# Nanobody variants against a bacterial GNAT family acetyltransferase

The target is a bacterial GNAT family acetyltransferase.

Target sequence: MLTRADFLSLNFVAKEDFTGSYKGMRFMLHKEVAEEEKKLKVYVWGEPFCFDATPDDQKLSELFAFSEEGLAQAIDWMNERYVLVHSREESTRD

Starting nanobody, numbered sequentially rather than by an antibody scheme: QVQLQESGGGLVQAGGSLRLSCAASGHTSSINIMGWFRQAPGKEREFVGAINLRRGVISYADSVKDRFTISRDNAKNTVYLEMNNLKPEDTAVYYCAAAKSSIMSDFTPENIDYWGQGTQVTVSS

Predicted starting complex, target first:
Amino acid sequence: MLTRADFLSLNFVAKEDFTGSYKGMRFMLHKEVAEEEKKLKVYVWGEPFCFDATPDDQKLSELFAFSEEGLAQAIDWMNERYVLVHSREESTRD
Amino acid sequence: QVQLQESGGGLVQAGGSLRLSCAASGHTSSINIMGWFRQAPGKEREFVGAINLRRGVISYADSVKDRFTISRDNAKNTVYLEMNNLKPEDTAVYYCAAAKSSIMSDFTPENIDYWGQGTQVTVSS
């Protein structure tokens, strides 16, 4: 499962997108600013394609508060979605 | 001590691909994160991407997120950087880096425990 230690700081995400992968699941953390409020937009999808090459209907996304509390909720959400999106070809981690 | 050896650099035309390797030797059981930085002439060393060797989490810089892929050998002591759709802006010396810390936000030049010697990647237009 993903944990807080697996992620870069919110200061990093405030400056640029944070993209990564975990065992067949790809993810992107994005700072979204709407109506003067910062939000943490999180996307998850399955390997093997990058964000742009993956059809939108194959990605899941959700908004969270741009805070450590919001990031903790985002991590829980990503872990709950893992079984839905991860690629089988990346599941042989042992 | 840990030694890091990069290989796979070279000259390639724009749009091409290269695969860099970083082999770790010595006391490698102390290493939790391995990854790549790059340095273009006149610029500072820039994060490219990293993998947590125990947890399998991989992170990428925004500039390479759709074109570069990090992977590792099942033997666990070698990390790869697969670079696709290369652009002249990717021209740099690429450095393998390793850290004892397991915290991804600590993977910065100031906190890196071991550096490789670097391998040159040159992308011609």
């Amino acid at each position: 499962m993903l944990t807080r230690a697996d992620f870069l700081s919110l200061n990093f995400v405030a400056k640029e997108d944070f993209t990564g992968s975990y065992k067949g699941m790809r993810f992107m953390l994005h700072k979204e600013v709407a109506e003067e409020e910062k939000k943490l937009k999180v996307y998850v999808w399955g390997e093997p394609f990058c964000f742009d090459a993956t059809p939108d209907d194959q990605k899941l996304s959700e908004l969270f508060a741009f805070s450590e509390e919001g990031l903790a909720q985002a991590i829980d959400w990503m872990n709950e979605r893992y079984v839905l999106v991860h690629s089988r070809e990346e599941s042989t981690r042992d | 001590q840990v030694q890091l050896q990069e290989s796979g650099g070279g000259l390639v035309q724009a749009g091409g691909s290269l695969r860099l390797s970083c082999a770790a030797s010595g006391h490698t059981s102390s290493i939790n994160i391995m990854g790549w930085f790059r340095q273009a002439p006149g610029k500072e060393r820039e994060f490219v991407g990293a993998i947590n060797l125990r947890r399998g989490v991989i992170s990428y810089a925004d500039s390479v997120k759709d074109r570069f892929t990090i992977s590792r050998d099942n033997a666990k002591n070698t990390v790869y950087l697969e670079m696709n759709n290369l652009k002249p802006e990717d021209t740099a010396v690429y450095y393998c880096a390793a850290a004892k810390s397991s915290i991804m936000s600590d993977f910065t030049p100031e906190n890196i425990d071991y550096w490789g010697q670097g391998t040159q990647v040159t992308v011609s237009s």

However plausible, the structures and binding effects described here are computed, not measured.

1. R55Y, in CDR2, gives a predicted loss against the starting design. The arginine forms a salt bridge with target D6 and a hydrogen bond to the backbone of target M1. A rigid aromatic ring may fit this polar spot poorly, but the variant cannot be placed reliably, so its contacts are unknown.

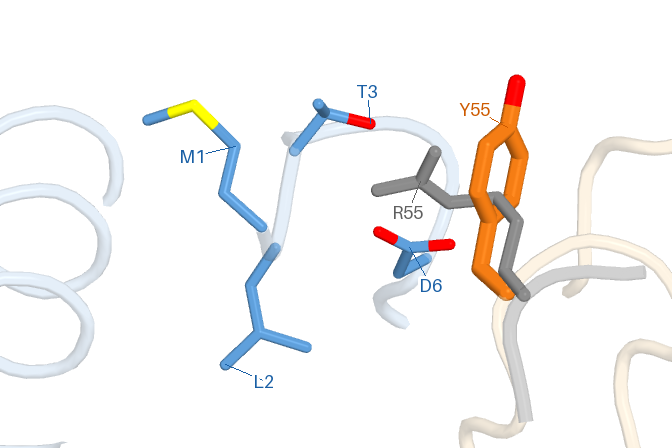
R55Y beside target M1, L2, T3 and D6, with the old side chain gray, the new one orange and target residues blue. In every panel, a dashed line is a polar contact in that particular model; the text counts only contacts that most of the models share.

2. The CDR2 variant N52P/V57I/I58S scores below the starting design. Originally, binder N52 grazes target D6, V57 rests on target D6 and Y22, and I58 pairs its backbone with target S21. Proline could distort the loop, but no dependable complex emerges and no mutation can be singled out.

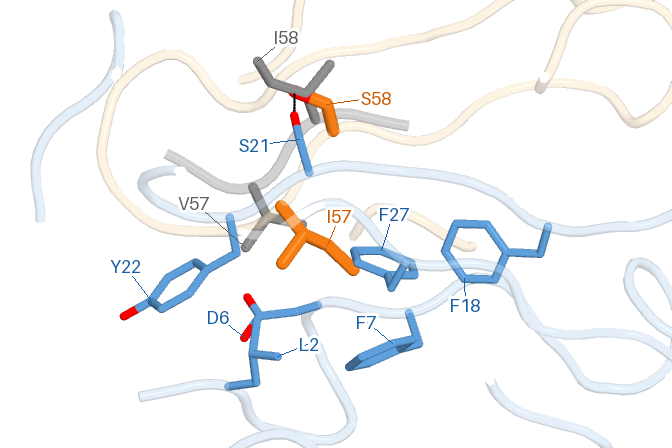
V57I and I58S, with target residues including D6, S21 and Y22.

3. For S102M/I103N/M104Y, in CDR3, the predicted effect is negative. Binder S102 and I103 lie by target A5, while M104 hydrogen-bonds to the A5 backbone and lies against target D6, F7 and L8. Flexible methionine may follow this surface better than tyrosine, although the new arrangement is uncertain and the other mutations may contribute.

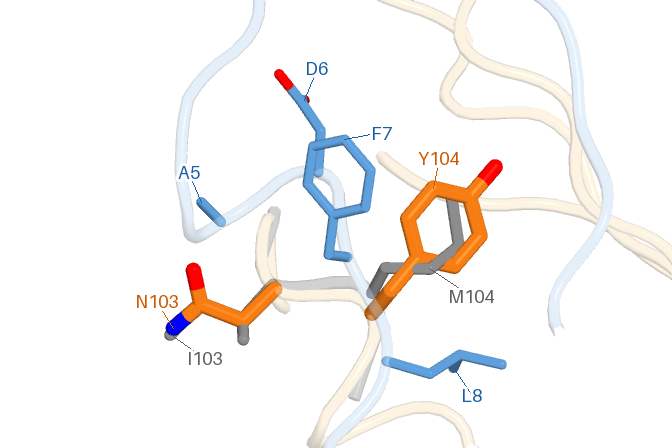
M104Y and I103N near target A5, D6, F7 and L8.

4. R55Q/I58F/I103V, spanning CDR2 and CDR3, brings a predicted loss. It removes the charge paired with target D6, enlarges the residue bonded to target S21 and shortens the side chain on target A5. Without a reliable model of the complex, the cause remains open.

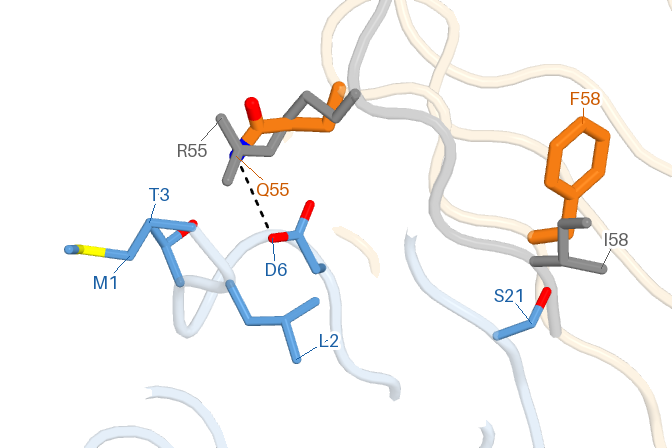
R55Q and I58F, with target residues including M1, D6 and S21.

5. V57A/S102Q/S105L is expected to reduce affinity. In CDR2, alanine offers less nonpolar surface to target D6 and Y22. In CDR3, larger residues replace the serines beside target A5 and L8. Lost packing and crowding are both possible, but the variant's position on the target is unresolved.

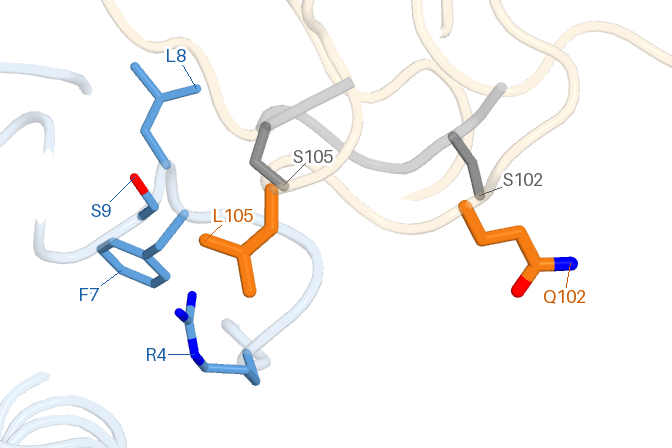
S105L and S102Q near target R4, F7, L8 and S9.

6. R55S/G56R/S105T scores below the starting design. The CDR2 arginine that pairs with target D6 is removed, another replaces the glycine near target S21, and the CDR3 residue on target L8 gains a branch. No binding mode is well supported, so contacts cannot separate these effects.

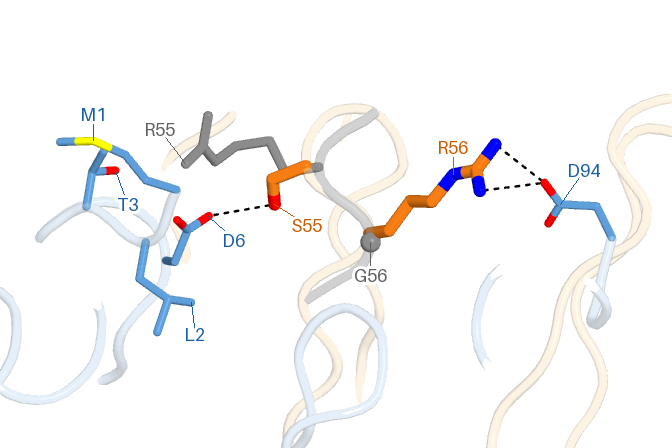
R55S and G56R, with target M1, L2, T3, D6 and D94.

7. With V57M, in CDR2, the predicted effect is neutral. Methionine keeps valine's contacts with target D6 and Y22 and also reaches target F27. The longer nonpolar side chain appears to be accommodated without a clear benefit, and valine is retained.

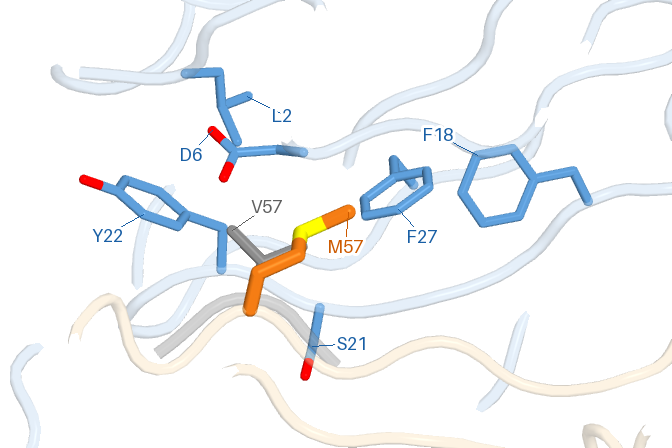
V57M among target residues including D6, Y22 and F27.

8. M104F alone produces a predicted loss. This CDR3 methionine lies along the target from A5 to L8, whereas the phenylalanine variant has no trustworthy placement. Both residues are hydrophobic, which suggests that shape or flexibility matters here.

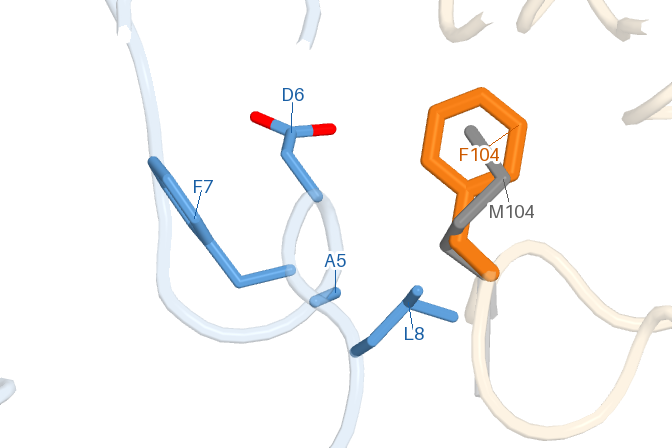
M104F beside target A5, D6, F7 and L8.

9. The predicted effect of V57H/I58N/I103S is negative. Polar residues replace the aliphatic ones by target D6, Y22 and S21 in CDR2 and by target A5 in CDR3. Reduced nonpolar packing is a possible reason, though the new contacts cannot be assigned. The starting design remains the best design so far.

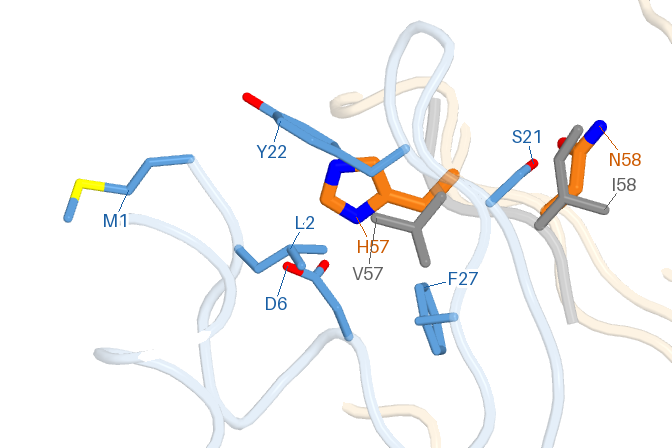
V57H and I58N, with target residues including D6, S21 and Y22.

10. I58F, in CDR2, gives a predicted gain and becomes the best design so far. Its backbone hydrogen bond with target S21 is unchanged. In the framework, binder D62 gains a backbone hydrogen bond with target D17, while binder K65 loses its salt bridge to that residue. These shifts do not clearly explain the gain, but the result suggests that the loss in variant 4 depends on the accompanying mutations.

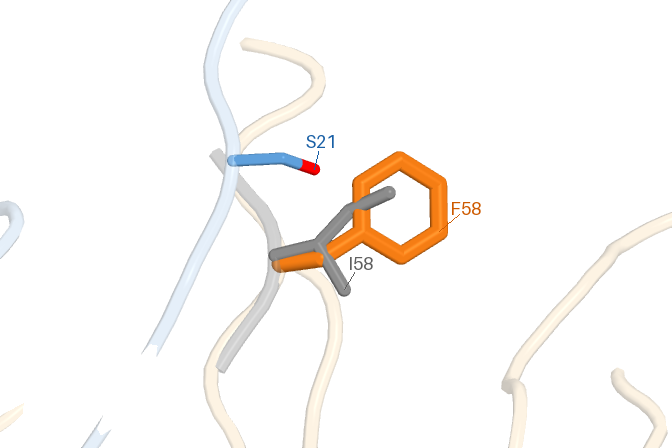
I58F beside target S21.

11. R55G/G56H/S59K, all in CDR2, scores far below the I58F design. Glycine cannot reproduce the arginine's bonds to target M1 and D6, histidine adds bulk near target S21, Y22 and K23, and lysine puts a charge where serine meets target F18. Any of these could be costly, and the model settles on no credible complex.

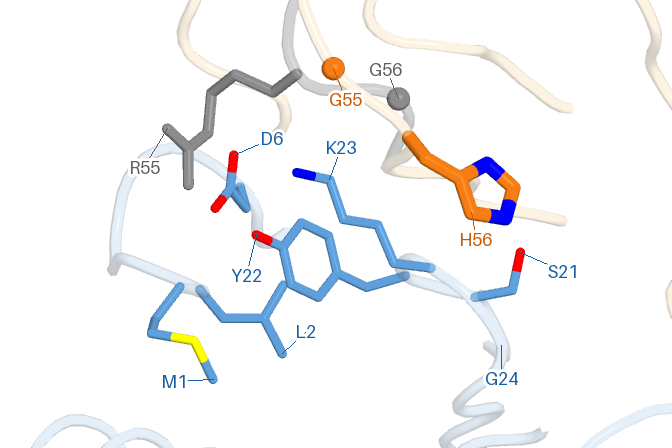
G56H and R55G laid onto the earlier design's pose, with target residues including M1, D6, S21, Y22 and K23.

12. F58I/S102T/I103F leads to a large predicted loss. It reverses the favorable CDR2 mutation beside target S21 and enlarges CDR3 residues that only brush target A5. The reversal plausibly accounts for some of the loss, but its share is not isolated and the new interface is undetermined.

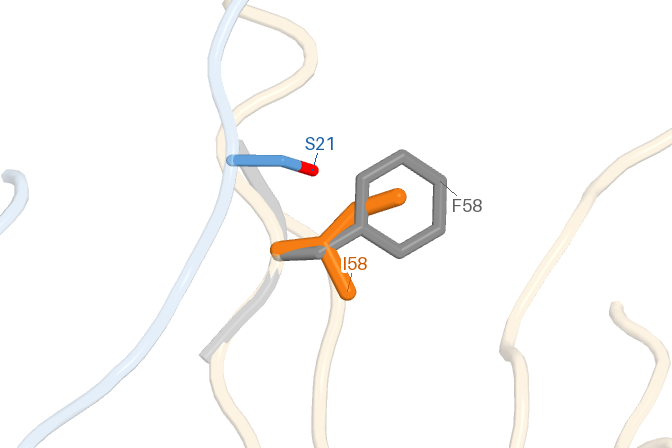
F58I beside target S21.

13. N52R/S102P/S105A is expected to enhance affinity and is carried forward with I58F. In CDR2, where asparagine only grazes target D6, R52 lies against target A5 and D6 and forms a salt bridge with the latter. In CDR3, P102 remains marginal to target A5, while A105 keeps the backbone bond to target F7 and the contact with S9 but gives up L8. Binder R55 also loses its packing against target D6, and V57 its contact with target L2. The new charge pair is a likely contributor, although the mutations are tested together.

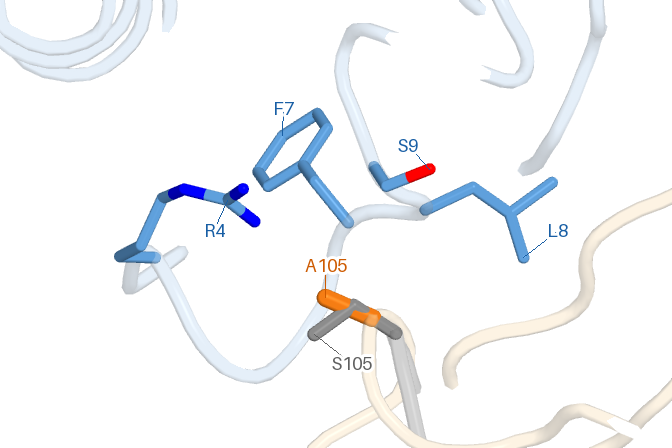
S105A near target R4, F7, L8 and S9.

14. G56A, in CDR2, scores below the best design so far. Like glycine, alanine makes only faint contact with target S21, Y22 and K23. A marginal contact with target D94 disappears, and binder I103 settles against target A5. These contacts do not explain the loss; the loop may prefer glycine's backbone freedom.

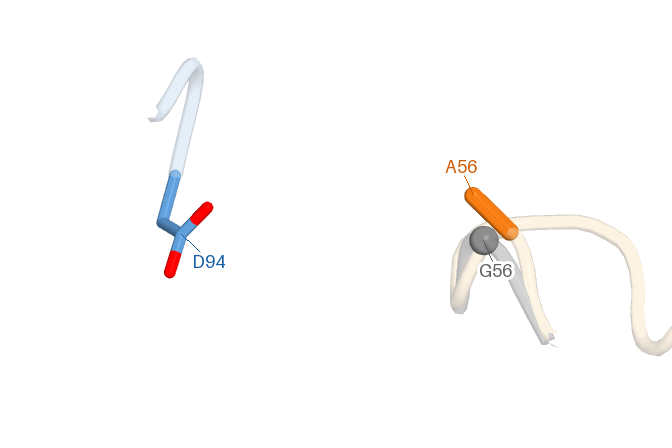
G56A with target D94.

15. R55Q/S59L/I103D yields a large predicted gain, and all three mutations are kept. In CDR2, S59 only skims the target, whereas L59 nestles against target F7, L8, F18 and F27, a hydrophobic cluster well suited to leucine. Q55 gives up the bonds to target M1 and D6, leaving light contacts with D6, Y22 and K23. In CDR3, D103 and M104 now press against target A5, and framework S63 gains a backbone hydrogen bond to target E16. Filling the hydrophobic cluster is the most plausible cause, but no variant isolates it. The R55 salt bridge appears dispensable here, perhaps because binder R52 already pairs with target D6.

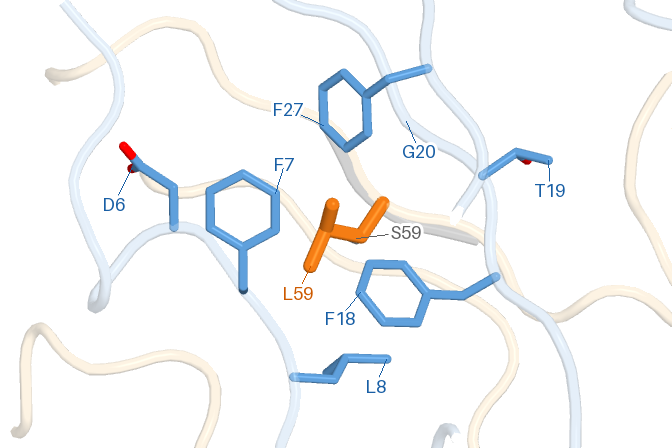
S59L among target residues including F7, L8, F18 and F27.

16. I31L, in CDR1, scores about level with the best design so far and is not adopted. Neither side chain makes a persistent contact with the target, consistent with a conservative exchange outside the interface.

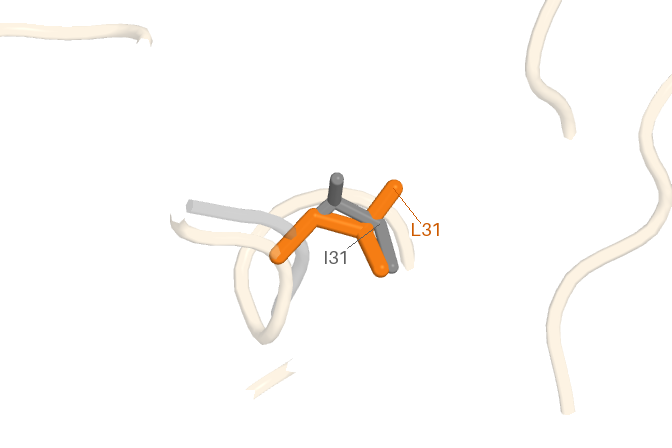
I31L, with no target residue close enough to be drawn.

17. A99S, in CDR3, is expected to leave affinity about the same. Neither alanine nor serine engages the target consistently, so the added hydroxyl seems to find no partner there. Alanine stays.

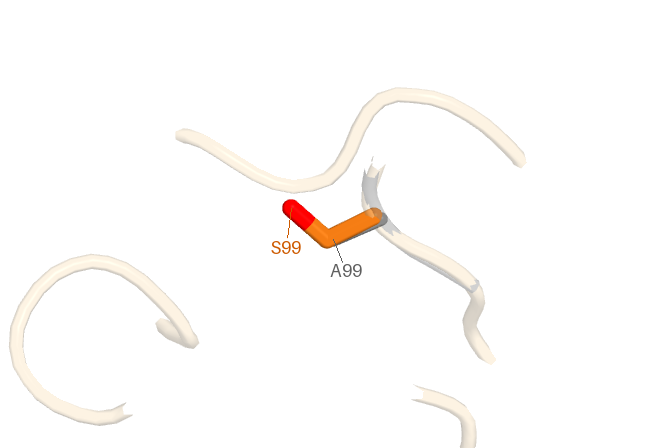
A99S, with no target residue within drawing range.

18. For R52W, in CDR2, the predicted effect is strongly negative. Tryptophan still lies against target A5 and D6 but cannot form the salt bridge. Binder Q55 gains packing and a hydrogen bond with target D6, while M104 loses its packing against target A5 and L8. Bulk and a neutral hydrogen bond appear to be poor substitutes for the charge pair, and the loosened CDR3 contacts may add to the cost.

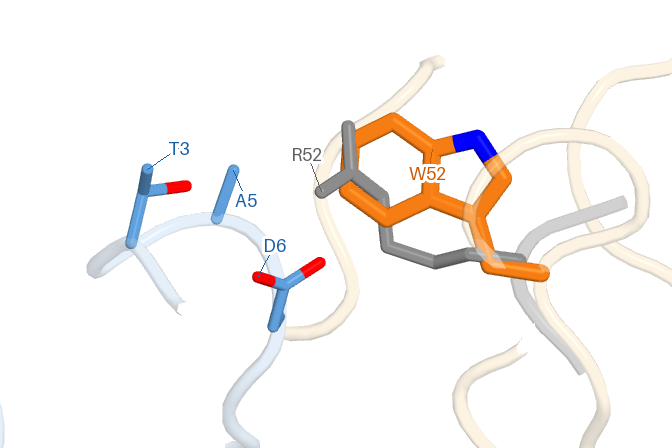
R52W beside target T3, A5 and D6.

The best design overall is variant 15, which carries N52R/R55Q/I58F/S59L/S102P/I103D/S105A. It scores far above the start, and its interface is modelled with confidence.

Final sequence: QVQLQESGGGLVQAGGSLRLSCAASGHTSSINIMGWFRQAPGKEREFVGAIRLRQGVFLYADSVKDRFTISRDNAKNTVYLEMNNLKPEDTAVYYCAAAKSPDMADFTPENIDYWGQGTQVTVSS

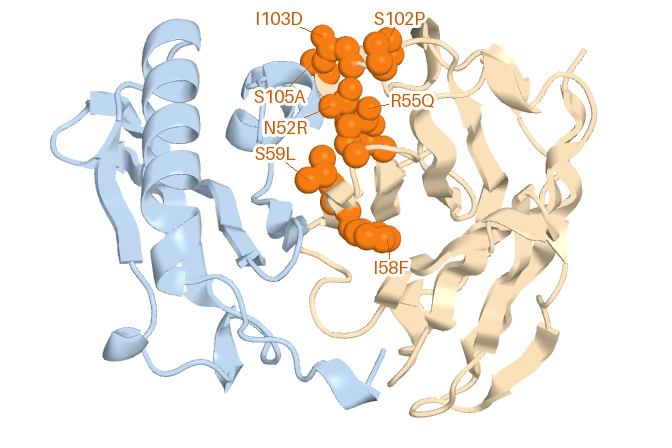
The final complex, with the target pale blue, the binder pale orange and side chains that differ from the start as orange spheres.

The predictions favor a binder that engages this target through CDR2, CDR3 and the neighboring framework. The preferred combination has a positive arginine at 52 for target D6, a hydrophobic leucine at 59 for target F7, L8, F18 and F27, and a flexible methionine at 104 along target A5 to L8. Phenylalanine is preferred to isoleucine at 58 and glycine to alanine at 56, while valine or methionine serves at 57 against target Y22.

The favored interface also keeps backbone hydrogen bonds from binder F58, Y60, D62, M104 and A105 to target S21, T19, D17, A5 and F7, respectively, with framework F47 covering target L8 and F12. The predictions disfavor the aromatic replacements R52W, R55Y and M104F. Changes at 55 and 103 appear in both gains and losses, so they are best judged together with the mutations that accompany them.